# An antibody Fv against the C-terminal part of a ModE repressor domain protein

The starting design is an antibody Fv that lies across a largely helical surface of its target, the C-terminal part of a ModE repressor domain protein from Campylobacterales.

Target sequence: MVVKVKTWIEDDSEHLIFGGGKTQVLELIDETGSISEASKKVGMNYKKAWTHIKILQEYIEDDLVVVNKGRESGGTTLTPKAKELILKYKQLEAEVKAYSTKRFQEIFIADGNVIHCTKDKQDV

Starting design: VH: QVQLVQSGAEVKKPGASVKVSCKAFGYTSTWYRIHWVRQAPGQGLEWVGWIRMNSGKTNYAQKFQGRVTMTRDTSISTAYMELSRLRSDDTAVYYCARQDGENRYLLIWGQGTMVTVSS VL: DIQMTQSPSSVSASVGDRVTIACRASESIDFHVNWYQQRPGKAPQLLIYAADDLQSGVPSRFSGSGSGTDFTLTINSLQPEDFATYYCQQEYRDPYTFGGGTKLEIK

Predicted starting complex, target first:
């Protein structure tokens, strides 16, 4: 059995600021050099993706992307701040997941045997 | 429901200062910007600047640098705009407007505050 | 600063007419244009955002189009309540800037 965890960051009015989806969009911009291509890969409307990036930049009071004009070298690159934000979010996710996985084993499996995982079900 | 309520009309002499308030109701987050936009009688809309409620960071139009000061008091959800060294061409209705947290447009507007500068 | 050039400055039209208002940005701003309606003595009200997206509660006779530098607001089948002043506004970067406005008057 595997415990699953989702994390996201909201303001105090329960408005979504940042989470897995925005992190994925930024990573795909880094890979593709294009907000348009990144939005397609996550199934998000281009205008929505672009606006969310600008709003996130306003929340953090810094740039996350640089739009480069030009023909062949035109496109979008991440700022160092964007790369830092991705790393910090991924660190948070990893730590929460690791803790949750450990506590699931301790609370549900090892102590009290509330949930029992056996190989015997494979012999049938 | 969210609304912005501004302080009442002001009549000032040239050289004076005016401070307009903008109180937010129905929204307790500080993760938003209040923009100030003015409109001289019979004229178009002119952006003055914004203040970010959580940090107090500001950005002013170049035309108003050195004359405008925007502040806020988060405990009462109120933004302020103070304009100094007033002159007759500062006569206008001053609007506050909230930049919605998911968007960059200005959806919620105050009712406007008429500031009249006359000798 | 990004200048928004709006034309015409005024339009005289009749109920039922189709009206088109143009807005040009001094540089490419992609889709980052909003349109506001302002009735006399009232604060502006958002009509269109992201160039062509209709704000909730706005009648479908309003539409926006364009990208890059050239943008258009169209009102199909003009109604008596549509006689107001209309502003385009760019949100691409600070400072936010508005077009000069278009006053729509009843003929």
């Amino acid at each position: 059995m595997v415990v699953k965890v989702k994390t996201w960051i909201e303001d105090d009015s329960e408005h979504l600021i940042f989470g897995g989806g925005k992190t994925q969009v930024l990573e795909l911009i880094d890979e593709t050099g294009s907000i348009s291509e990144a939005s397609k890969k996550v199934g998000m409307n281009y205008k929505k993706a672009w606006t969310h990036i600008k709003i996130l930049q306003e929340y953090i009071e810094d740039d996350l992307v640089v739009v480069n004009k030009g023909r062949e070298s035109g496109g979008t690159t991440l700022t160092p701040k964007a790369k830092e934000l991705i790393l910090k979010y991924k660190q948070l996710e990893a730590e929460v997941k690791a803790y949750s996985t450990k506590r699931f084993q301790e609370i549900f499996i090892a102590d009290g045997n509330v949930i029992h995982c056996t190989k015997d079900k494979q012999d049938v | 429901q969210v609304q912005l309520v501004q302080s009442g009309a002001e009549v000032k002499k040239p050289g004076a200062s005016v401070k307009v308030s903008c109180k937010a109701f129905g929204y307790t987050s500080t993760w938003y910007r209040i923009h100030w936009v003015r409109q001289a009688p019979g004229q178009g809309l002119e952006w003055v600047g914004w203040i970010r409620m959580n940090s107090g960071k500001t950005n002013y139009a170049q035309k108003f640098q050195g004359r405008v000061t925007m502040t806020r008091d988060t405990s009462i959800s109120t933004a302020y705009m103070e304009l100094s060294r007033l002159r007759s061409d500062d006569t206008a209705v001053y609007y506050c407007a909230r930049q919605d947290g998911e968007n960059r447009y200005l959806l919620i507007w105050g009712q406007g505050t008429m500031v009249t500068v006359s000798s | 600063d990004i200048q928004m050039t709006q034309s015409p400055s005024s339009v005289s039209a009749s109920v039922g007419d189709r009206v088109t208002i143009a807005c040009r940005a001094s540089e490419s701003i992609d889709f980052h244009v909003n349109w506001y309606q302002q009735r006399p003595g009232k604060a502006p009200q958002l009509l269109i955002y992201a160039a062509d997206d209709l704000q909730s509660g706005v009648p479908s006779r309003f539409s926006g189009s364009g990208s890059g530098t050239d943008f258009t607001l169209t009102i199909n089948s003009l109604q008596p309540e549509d006689f107001a002043t209309y502003y385009c506004q760019q949100e691409y970067r600070d400072p936010y800037t508005f077009g000069g406005g278009t006053k729509l008057e009843i003929k």

All structures and binding changes described here are computed predictions, with no measurement behind them. Numbering runs sequentially along each chain, not by an antibody scheme. Binder residues carry the label VH or VL, and unlabelled residues belong to the target.

VH faces an acidic patch, where VH Arg33 and VH Arg104 form salt bridges with target Glu58 and VH Arg52 pairs with Glu61. Nearby, VH Trp31 rests against Asp11, Ile17 and Tyr59. VL covers a more aromatic, basic surface: VL Phe31 lies against Tyr46, Lys47 and Trp50, while VL Asp52 and VL Asp53 both pair with Lys47. Each candidate is built on the best design so far, the baseline, and compared with it.

## VH G101V

Replacing glycine with valine in CDR-H3, VH G101V, is expected to help. The glycine offers a backbone hydrogen bond to Tyr59, whereas valine sets a branched side chain against Glu58 and Tyr59. The pose also shifts. VH Arg52 gains a salt bridge to Glu58, VH Asn54 a hydrogen bond to Glu61 and VL Glu27 a salt bridge to Lys69, at the cost of some VH packing. The benefit may come from both the valine and this reseating. The candidate becomes the baseline.

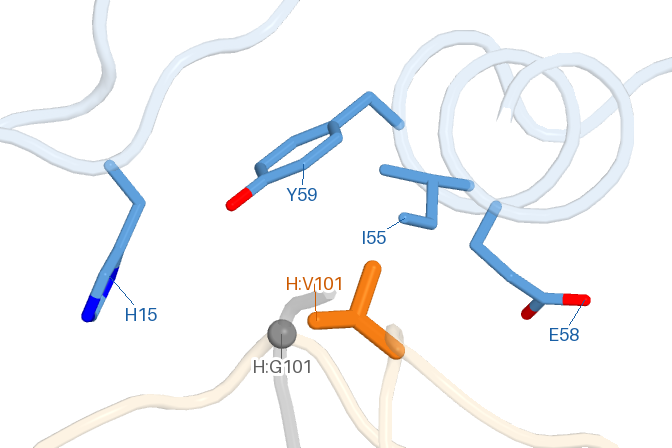
VH G101V is shown with the old residue in gray, the new one in orange, and target His15, Ile55, Glu58 and Tyr59 in blue. In every panel, a dashed line is a polar contact in that particular model; the discussion ignores those that don't recur across predictions.

## VH R33H + VL D52E

The pair VH R33H + VL D52E scores far below the baseline. The original residues form salt bridges with Glu58 and Lys47 respectively, and the candidate cannot be placed reliably on the target. A shorter, mostly neutral histidine probably substitutes poorly for arginine, while glutamate keeps aspartate's charge but alters its reach. Either could contribute.

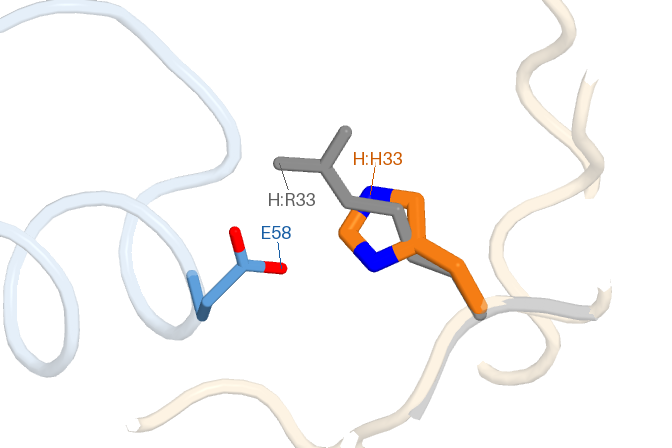
VH R33H is overlaid on the baseline pose beside target Glu58.

## VL R93T

With VL R93T, the ranking is essentially unchanged. This CDR-L3 arginine sits near the similarly charged Lys69, and threonine makes no lasting target contact. Any repulsion relieved is apparently minor, so the baseline keeps its arginine.

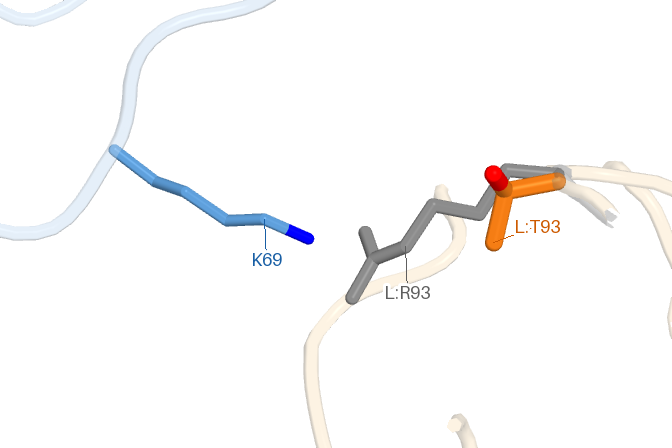
VL R93T is shown near target Lys69.

## VL D30Y

The modelled interface deteriorates with VL D30Y. The CDR-L1 aspartate hydrogen-bonds to Tyr46 and sits snugly against it, while the larger tyrosine only grazes Tyr46 and Val67. The salt bridge from VL Glu91 to Lys54 also disappears. A short hydrogen-bond acceptor seems to suit this spot better than another ring, and aspartate stays.

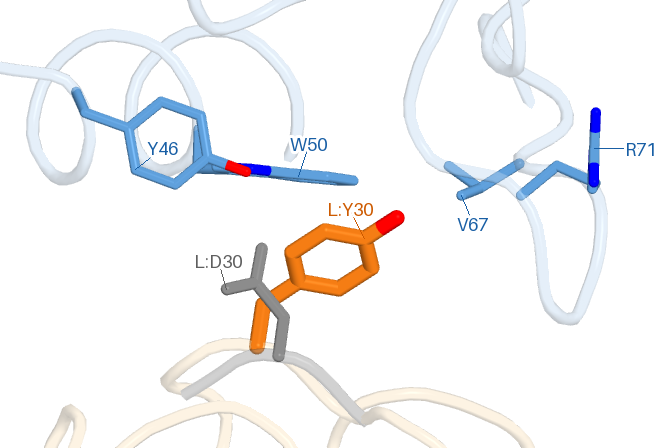
VL D30Y appears with target Tyr46, Trp50, Val67 and Arg71.

## VH E102Y + VL Y92F

Together, VH E102Y + VL Y92F score above the baseline. In CDR-H3, a glutamate that hardly reaches Thr51 and Ile55 becomes a tyrosine that lies against His15 and Ile55 and hydrogen-bonds to His15. In CDR-L3, removing the hydroxyl turns a glancing contact with Val67 into close packing. Both plausibly bury more surface, though their contributions cannot be separated. Both are carried forward.

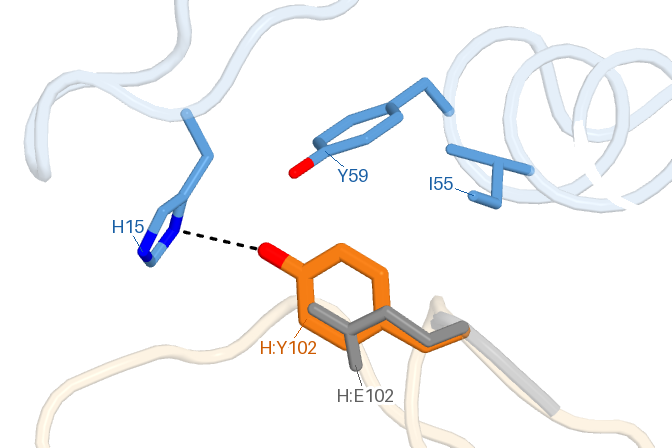
VH E102Y is drawn with target His15, Ile55 and Tyr59.

## VH V101W

The VH V101W candidate ranks lower. Tryptophan keeps the contact with Tyr59, reaches Ile55 and His15, and hydrogen-bonds to the latter, but gives up valine's packing against Glu58. The contacts alone do not explain the result, although the bulky ring may compete with VH Tyr102 for the same surface. Valine is retained.

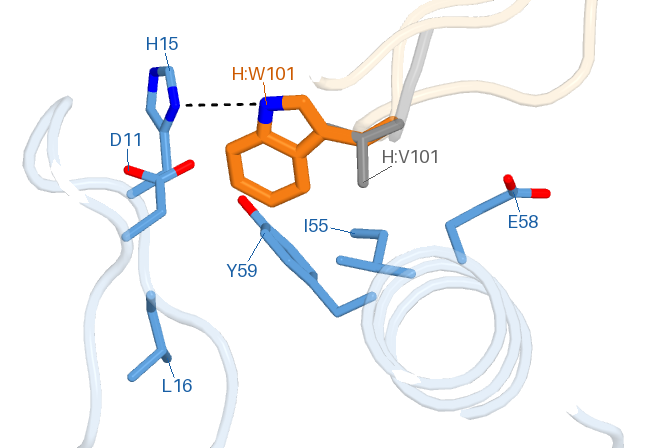
VH V101W is shown among target Asp11, His15, Leu16, Ile55, Glu58 and Tyr59.

## VL E27F + VL F31N

Two CDR-L1 replacements, VL E27F + VL F31N, are expected to hurt badly. In the baseline, VL Glu27 lies along Lys69 and VL Phe31 contacts Tyr46, Lys47 and Trp50. No dependable pose emerges for the candidate. A small polar asparagine is unlikely to cover that aromatic patch as a ring does, but losing the acid beside Lys69 may matter too. Neither replacement is kept.

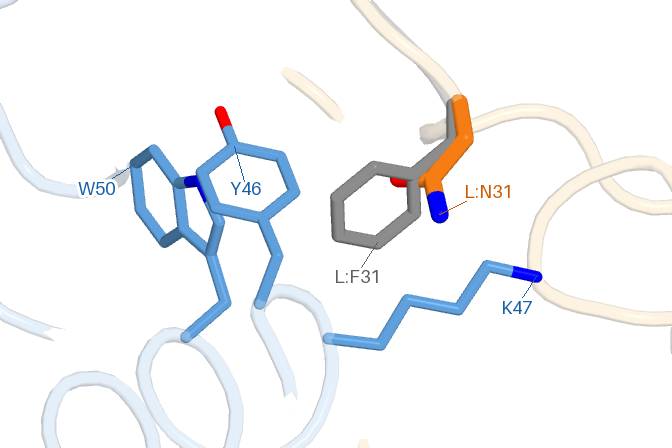
VL F31N is superimposed on the baseline pose with target Tyr46, Lys47 and Trp50.

## VH V101P

VH V101P scores below the baseline. Proline still meets Tyr59 but no longer Glu58, and it also constrains the backbone. Glycine, tryptophan and proline all lack valine's contact with Glu58 in these single-replacement comparisons, which suggests that a compact side chain spanning both target residues fits best. The baseline stands.

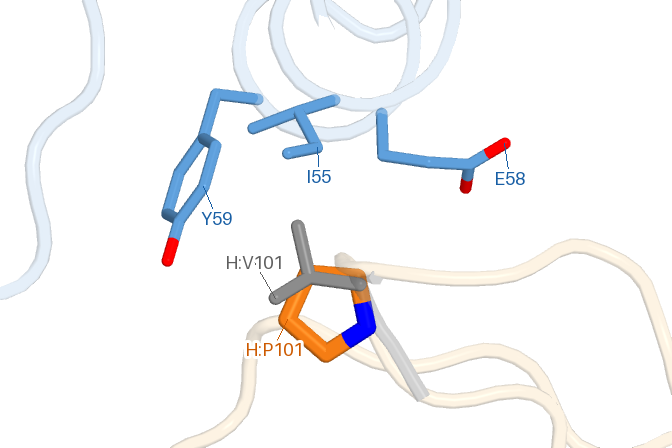
VH V101P appears beside target Ile55, Glu58 and Tyr59.

## VH N54H + VL F31R + VL D52W

The combination VH N54H + VL F31R + VL D52W ranks far lower. It alters three contact points at once: the hydrogen bond to Glu61, the ring against Tyr46, Lys47 and Trp50, and a salt bridge to Lys47. The resulting pose is too uncertain to read. Adding a positive charge near Lys47 while removing an acidic partner is probably unfavorable, but no single replacement can be blamed. All are set aside.

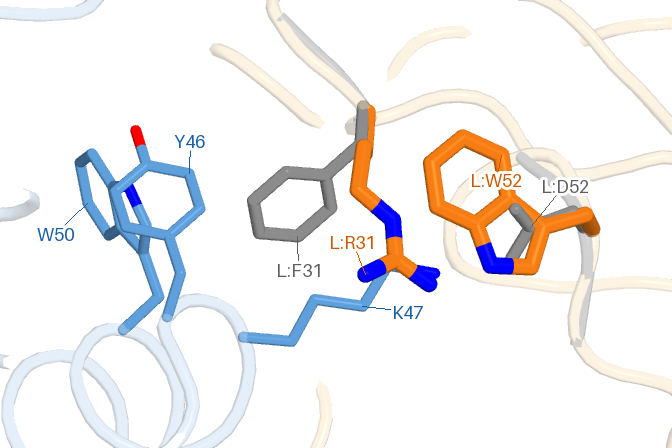
VL F31R + VL D52W are laid onto the baseline pose beside target Tyr46, Lys47 and Trp50.

## VH R104P + VL A50Q + VL E91I

The modelled interface improves with VH R104P + VL A50Q + VL E91I. VH Arg104 contacts Lys54 and forms a salt bridge with Glu58, whereas proline nestles against Lys54, Ile55 and Glu58. VL Gln50 keeps alanine's contacts with Lys47 and adds a hydrogen bond to Thr51. VL Ile91 makes a backbone hydrogen bond to Lys54 in place of the glutamate's salt bridge.

Elsewhere, VH Tyr102 leaves Ile55 and gains a hydrogen bond to Asp11, VH Tyr105 meets Lys54, and VL Phe92 meets Trp50. Hydrogen bonds from VH Gln99 to Glu58 and VL His32 to Lys54 are lost. A closer fit along the helix may outweigh the polar contacts given up, though the credit belongs to the whole set. This is the new baseline.

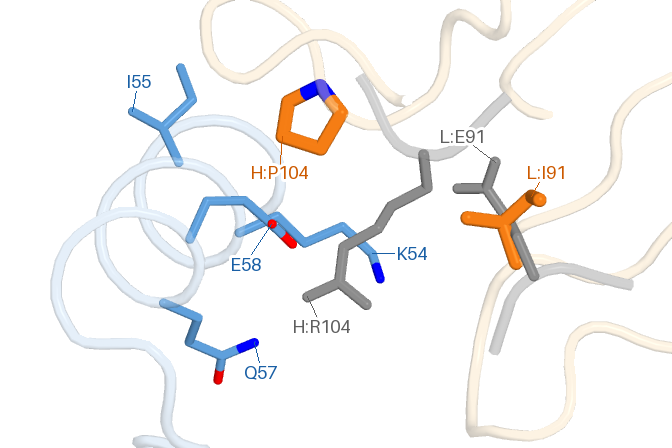
VH R104P + VL E91I are shown with target Lys54, Ile55, Gln57 and Glu58.

## VH S55L

On its own, VH S55L scores far below the baseline. The CDR-H2 serine hydrogen-bonds to Glu61, while leucine can only press a nonpolar surface against that acid. VH Tyr102 gains contacts with Ile55 and Tyr59, but VH Pro104 loses its packing on the helix. Depriving Glu61 of a polar partner probably costs something locally and may unsettle the wider fit. Serine stays.

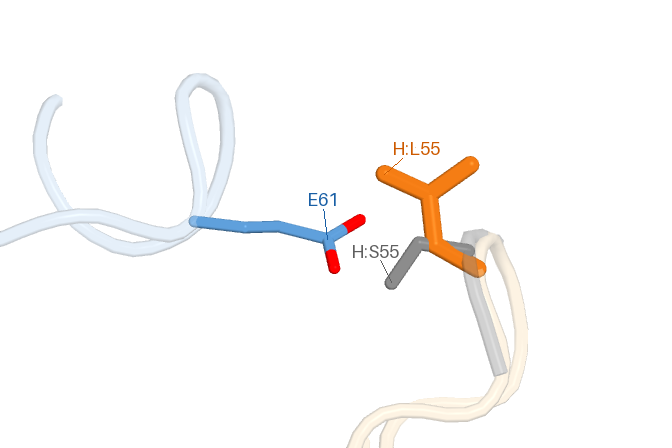
VH S55L is drawn next to target Glu61.

## VH V101W + VH Y102S + VL F92Y

With VH V101W + VH Y102S + VL F92Y, the modelled interface deteriorates sharply. Tryptophan contacts both Glu58 and Tyr59 here, as valine does. Serine, however, gives up Asp11 and His15 and only brushes Ile55, and VL Tyr92 exchanges packing against Trp50 and Val67 for a faint touch on Lys54. VH Asn54 and VH Pro104 also lose contacts. The lost aromatic packing is a likely contributor, and the candidate is dropped.

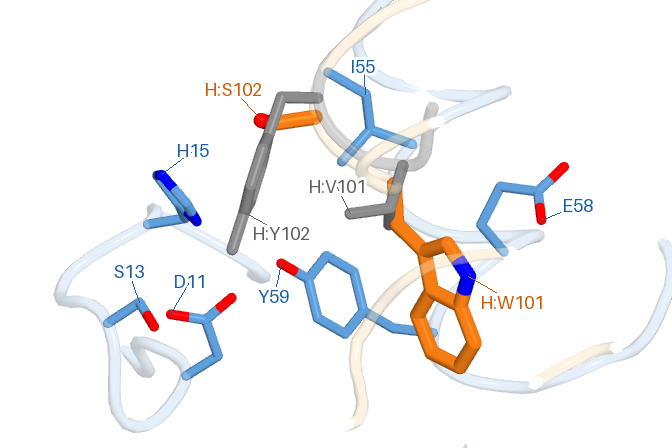
VH V101W + VH Y102S appear with target Asp11, Ser13, His15, Ile55, Glu58 and Tyr59.

## VH N54L + VH N103E + VL I91E

The set VH N54L + VH N103E + VL I91E is expected to hurt. Leucine cannot make asparagine's hydrogen bond to Glu61 and scarcely reaches it. VH Glu103 loses an already marginal contact with Thr51. VL Glu91 restores the salt bridge to Lys54 and keeps the backbone hydrogen bond, but VH Pro104 no longer packs against the helix. The recovered charge pair apparently does not offset these losses, so the baseline is unchanged.

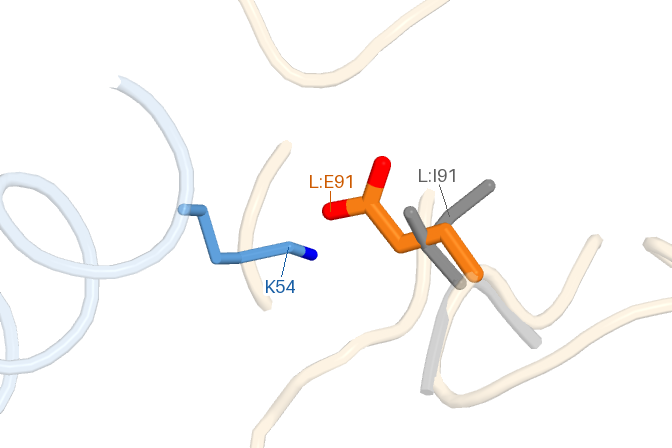
VL I91E is shown beside target Lys54.

## VH R52S + VH N103E

The VH R52S + VH N103E candidate ranks much lower. VH Arg52 pairs with Glu58 while lying against Glu61, whereas serine manages only a hydrogen bond to Glu61. VH Glu103 again finds no steady partner, and the hydrogen bonds from VH Asn54 to Glu61 and VH Tyr102 to Asp11 disappear. Removing a positive charge and adding a negative one likely suits this acidic region poorly. Neither is adopted.

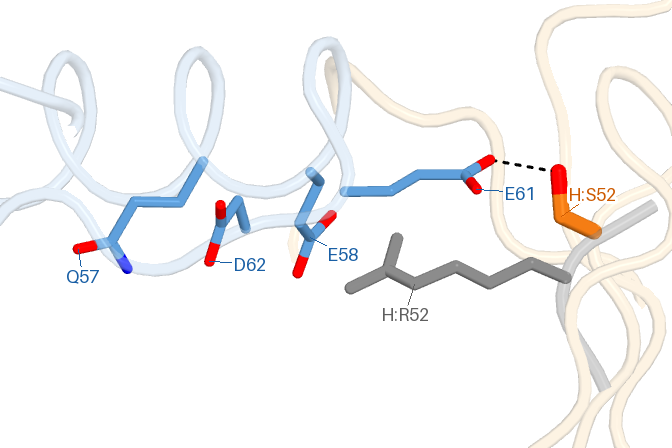
VH R52S is drawn with target Gln57, Glu58, Glu61 and Asp62.

## VH Y102W

Exchanging one ring for another, VH Y102W scores below the baseline. Tryptophan keeps the packing against His15 but not the hydrogen bond to Asp11. VH Pro104 loses its helix contacts, despite gains elsewhere by VH Trp31, VH Arg52 and VL His32. Tyrosine's shape and hydroxyl seem to matter beyond its aromaticity, and it is retained.

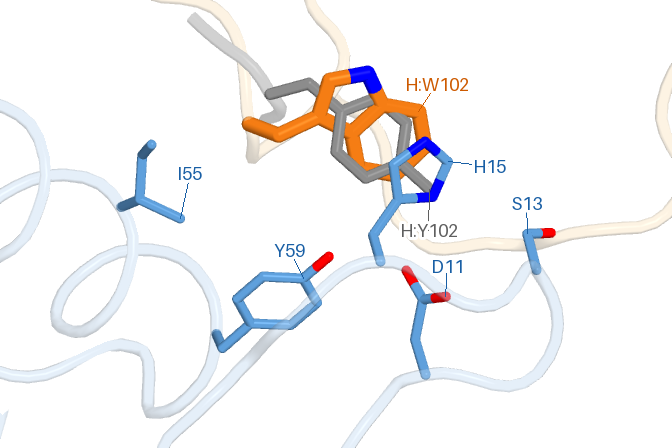
VH Y102W appears among target Asp11, Ser13, His15, Ile55 and Tyr59.

## VH Y102D

VH Y102D is expected to hurt considerably. Aspartate loses both Asp11 and His15 and merely skims Thr51 and Ile55, much like the glutamate that once held this position. The VH Pro104 packing goes too. A short acid offers no ring to His15 and may be repelled by Asp11. The baseline keeps tyrosine.

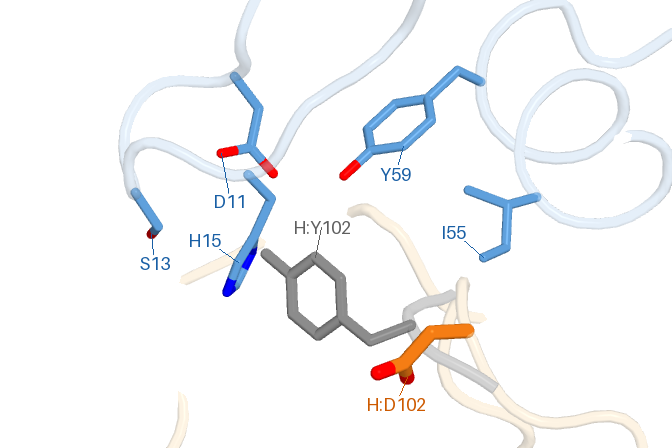
VH Y102D is shown with target Asp11, Ser13, His15, Ile55 and Tyr59.

## VH Y102Q + VL E27R

Combining VH Y102Q + VL E27R gives a candidate that ranks lower. Glutamine contacts His15 and Ile55 and hydrogen-bonds to Tyr59, but misses Asp11. VL Arg27 has no stable contact where glutamate pairs with Lys69, as one might expect from reversing the charge. VH Pro104 again loses its packing. Either replacement could be responsible, and neither is kept.

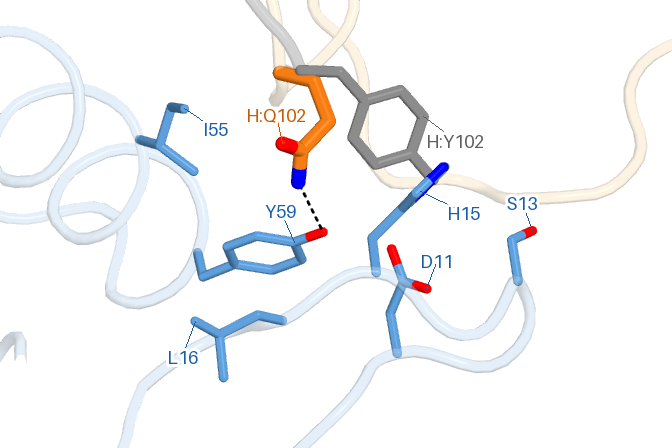
VH Y102Q is drawn with target Asp11, Ser13, His15, Leu16, Ile55 and Tyr59.

## The final design and what the target favors

The best design carries VH G101V + VH E102Y + VH R104P + VL A50Q + VL E91I + VL Y92F. It ranks far above the start, and its interface is predicted with confidence.

Final design: VH: QVQLVQSGAEVKKPGASVKVSCKAFGYTSTWYRIHWVRQAPGQGLEWVGWIRMNSGKTNYAQKFQGRVTMTRDTSISTAYMELSRLRSDDTAVYYCARQDVYNPYLLIWGQGTMVTVSS VL: DIQMTQSPSSVSASVGDRVTIACRASESIDFHVNWYQQRPGKAPQLLIYQADDLQSGVPSRFSGSGSGTDFTLTINSLQPEDFATYYCQQIFRDPYTFGGGTKLEIK

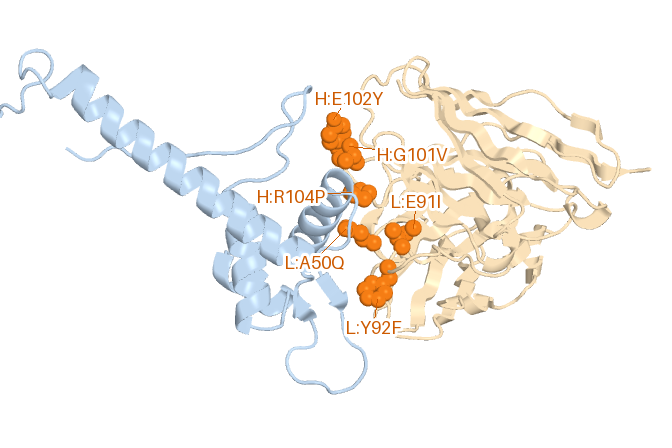
The whole final complex is shown with the target in pale blue, the binder in pale orange, and side chains that differ from the start as orange spheres.

At target Glu58 and Glu61, the predictions favor positive charges and small hydrogen-bond donors: VH Arg33, VH Arg52, VH Asn54 and VH Ser55. The evidence is most direct for the serine, which is tested alone. In CDR-H3 they favor compact VH Val101 against Glu58 and Tyr59, and VH Tyr102, with a ring for His15 and a hydrogen bond for Asp11. VH Pro104 and VH Tyr105 cover the helix around Lys54. The proline's contacts vanish in many lower-ranking candidates, so they may be a sensitive sign of how well the Fv is seated.

On the VL side, the predictions favor nonpolar rings, VL Phe31 and VL Phe92, over Tyr46, Trp50 and Val67. Acids surround them: VL Asp30 at Tyr46, VL Asp52 and VL Asp53 at Lys47, and VL Glu27 at Lys69. VL Gln50 at Thr51 and VL Ile91 at Lys54 complete the surface, though most of these VL preferences rest on contacts and combined replacements.

The predictions argue against nonpolar replacements for Glu61's hydrogen-bond partners, tryptophan or proline at VH 101, an acid at VH 102, a bulky ring at VL 30 and, less directly, polar residues at VL 31 or loss of the arginines at VH 33 and VH 52. Not every salt bridge needs preserving, however: along the central helix, the favored design gives up two and gains close packing.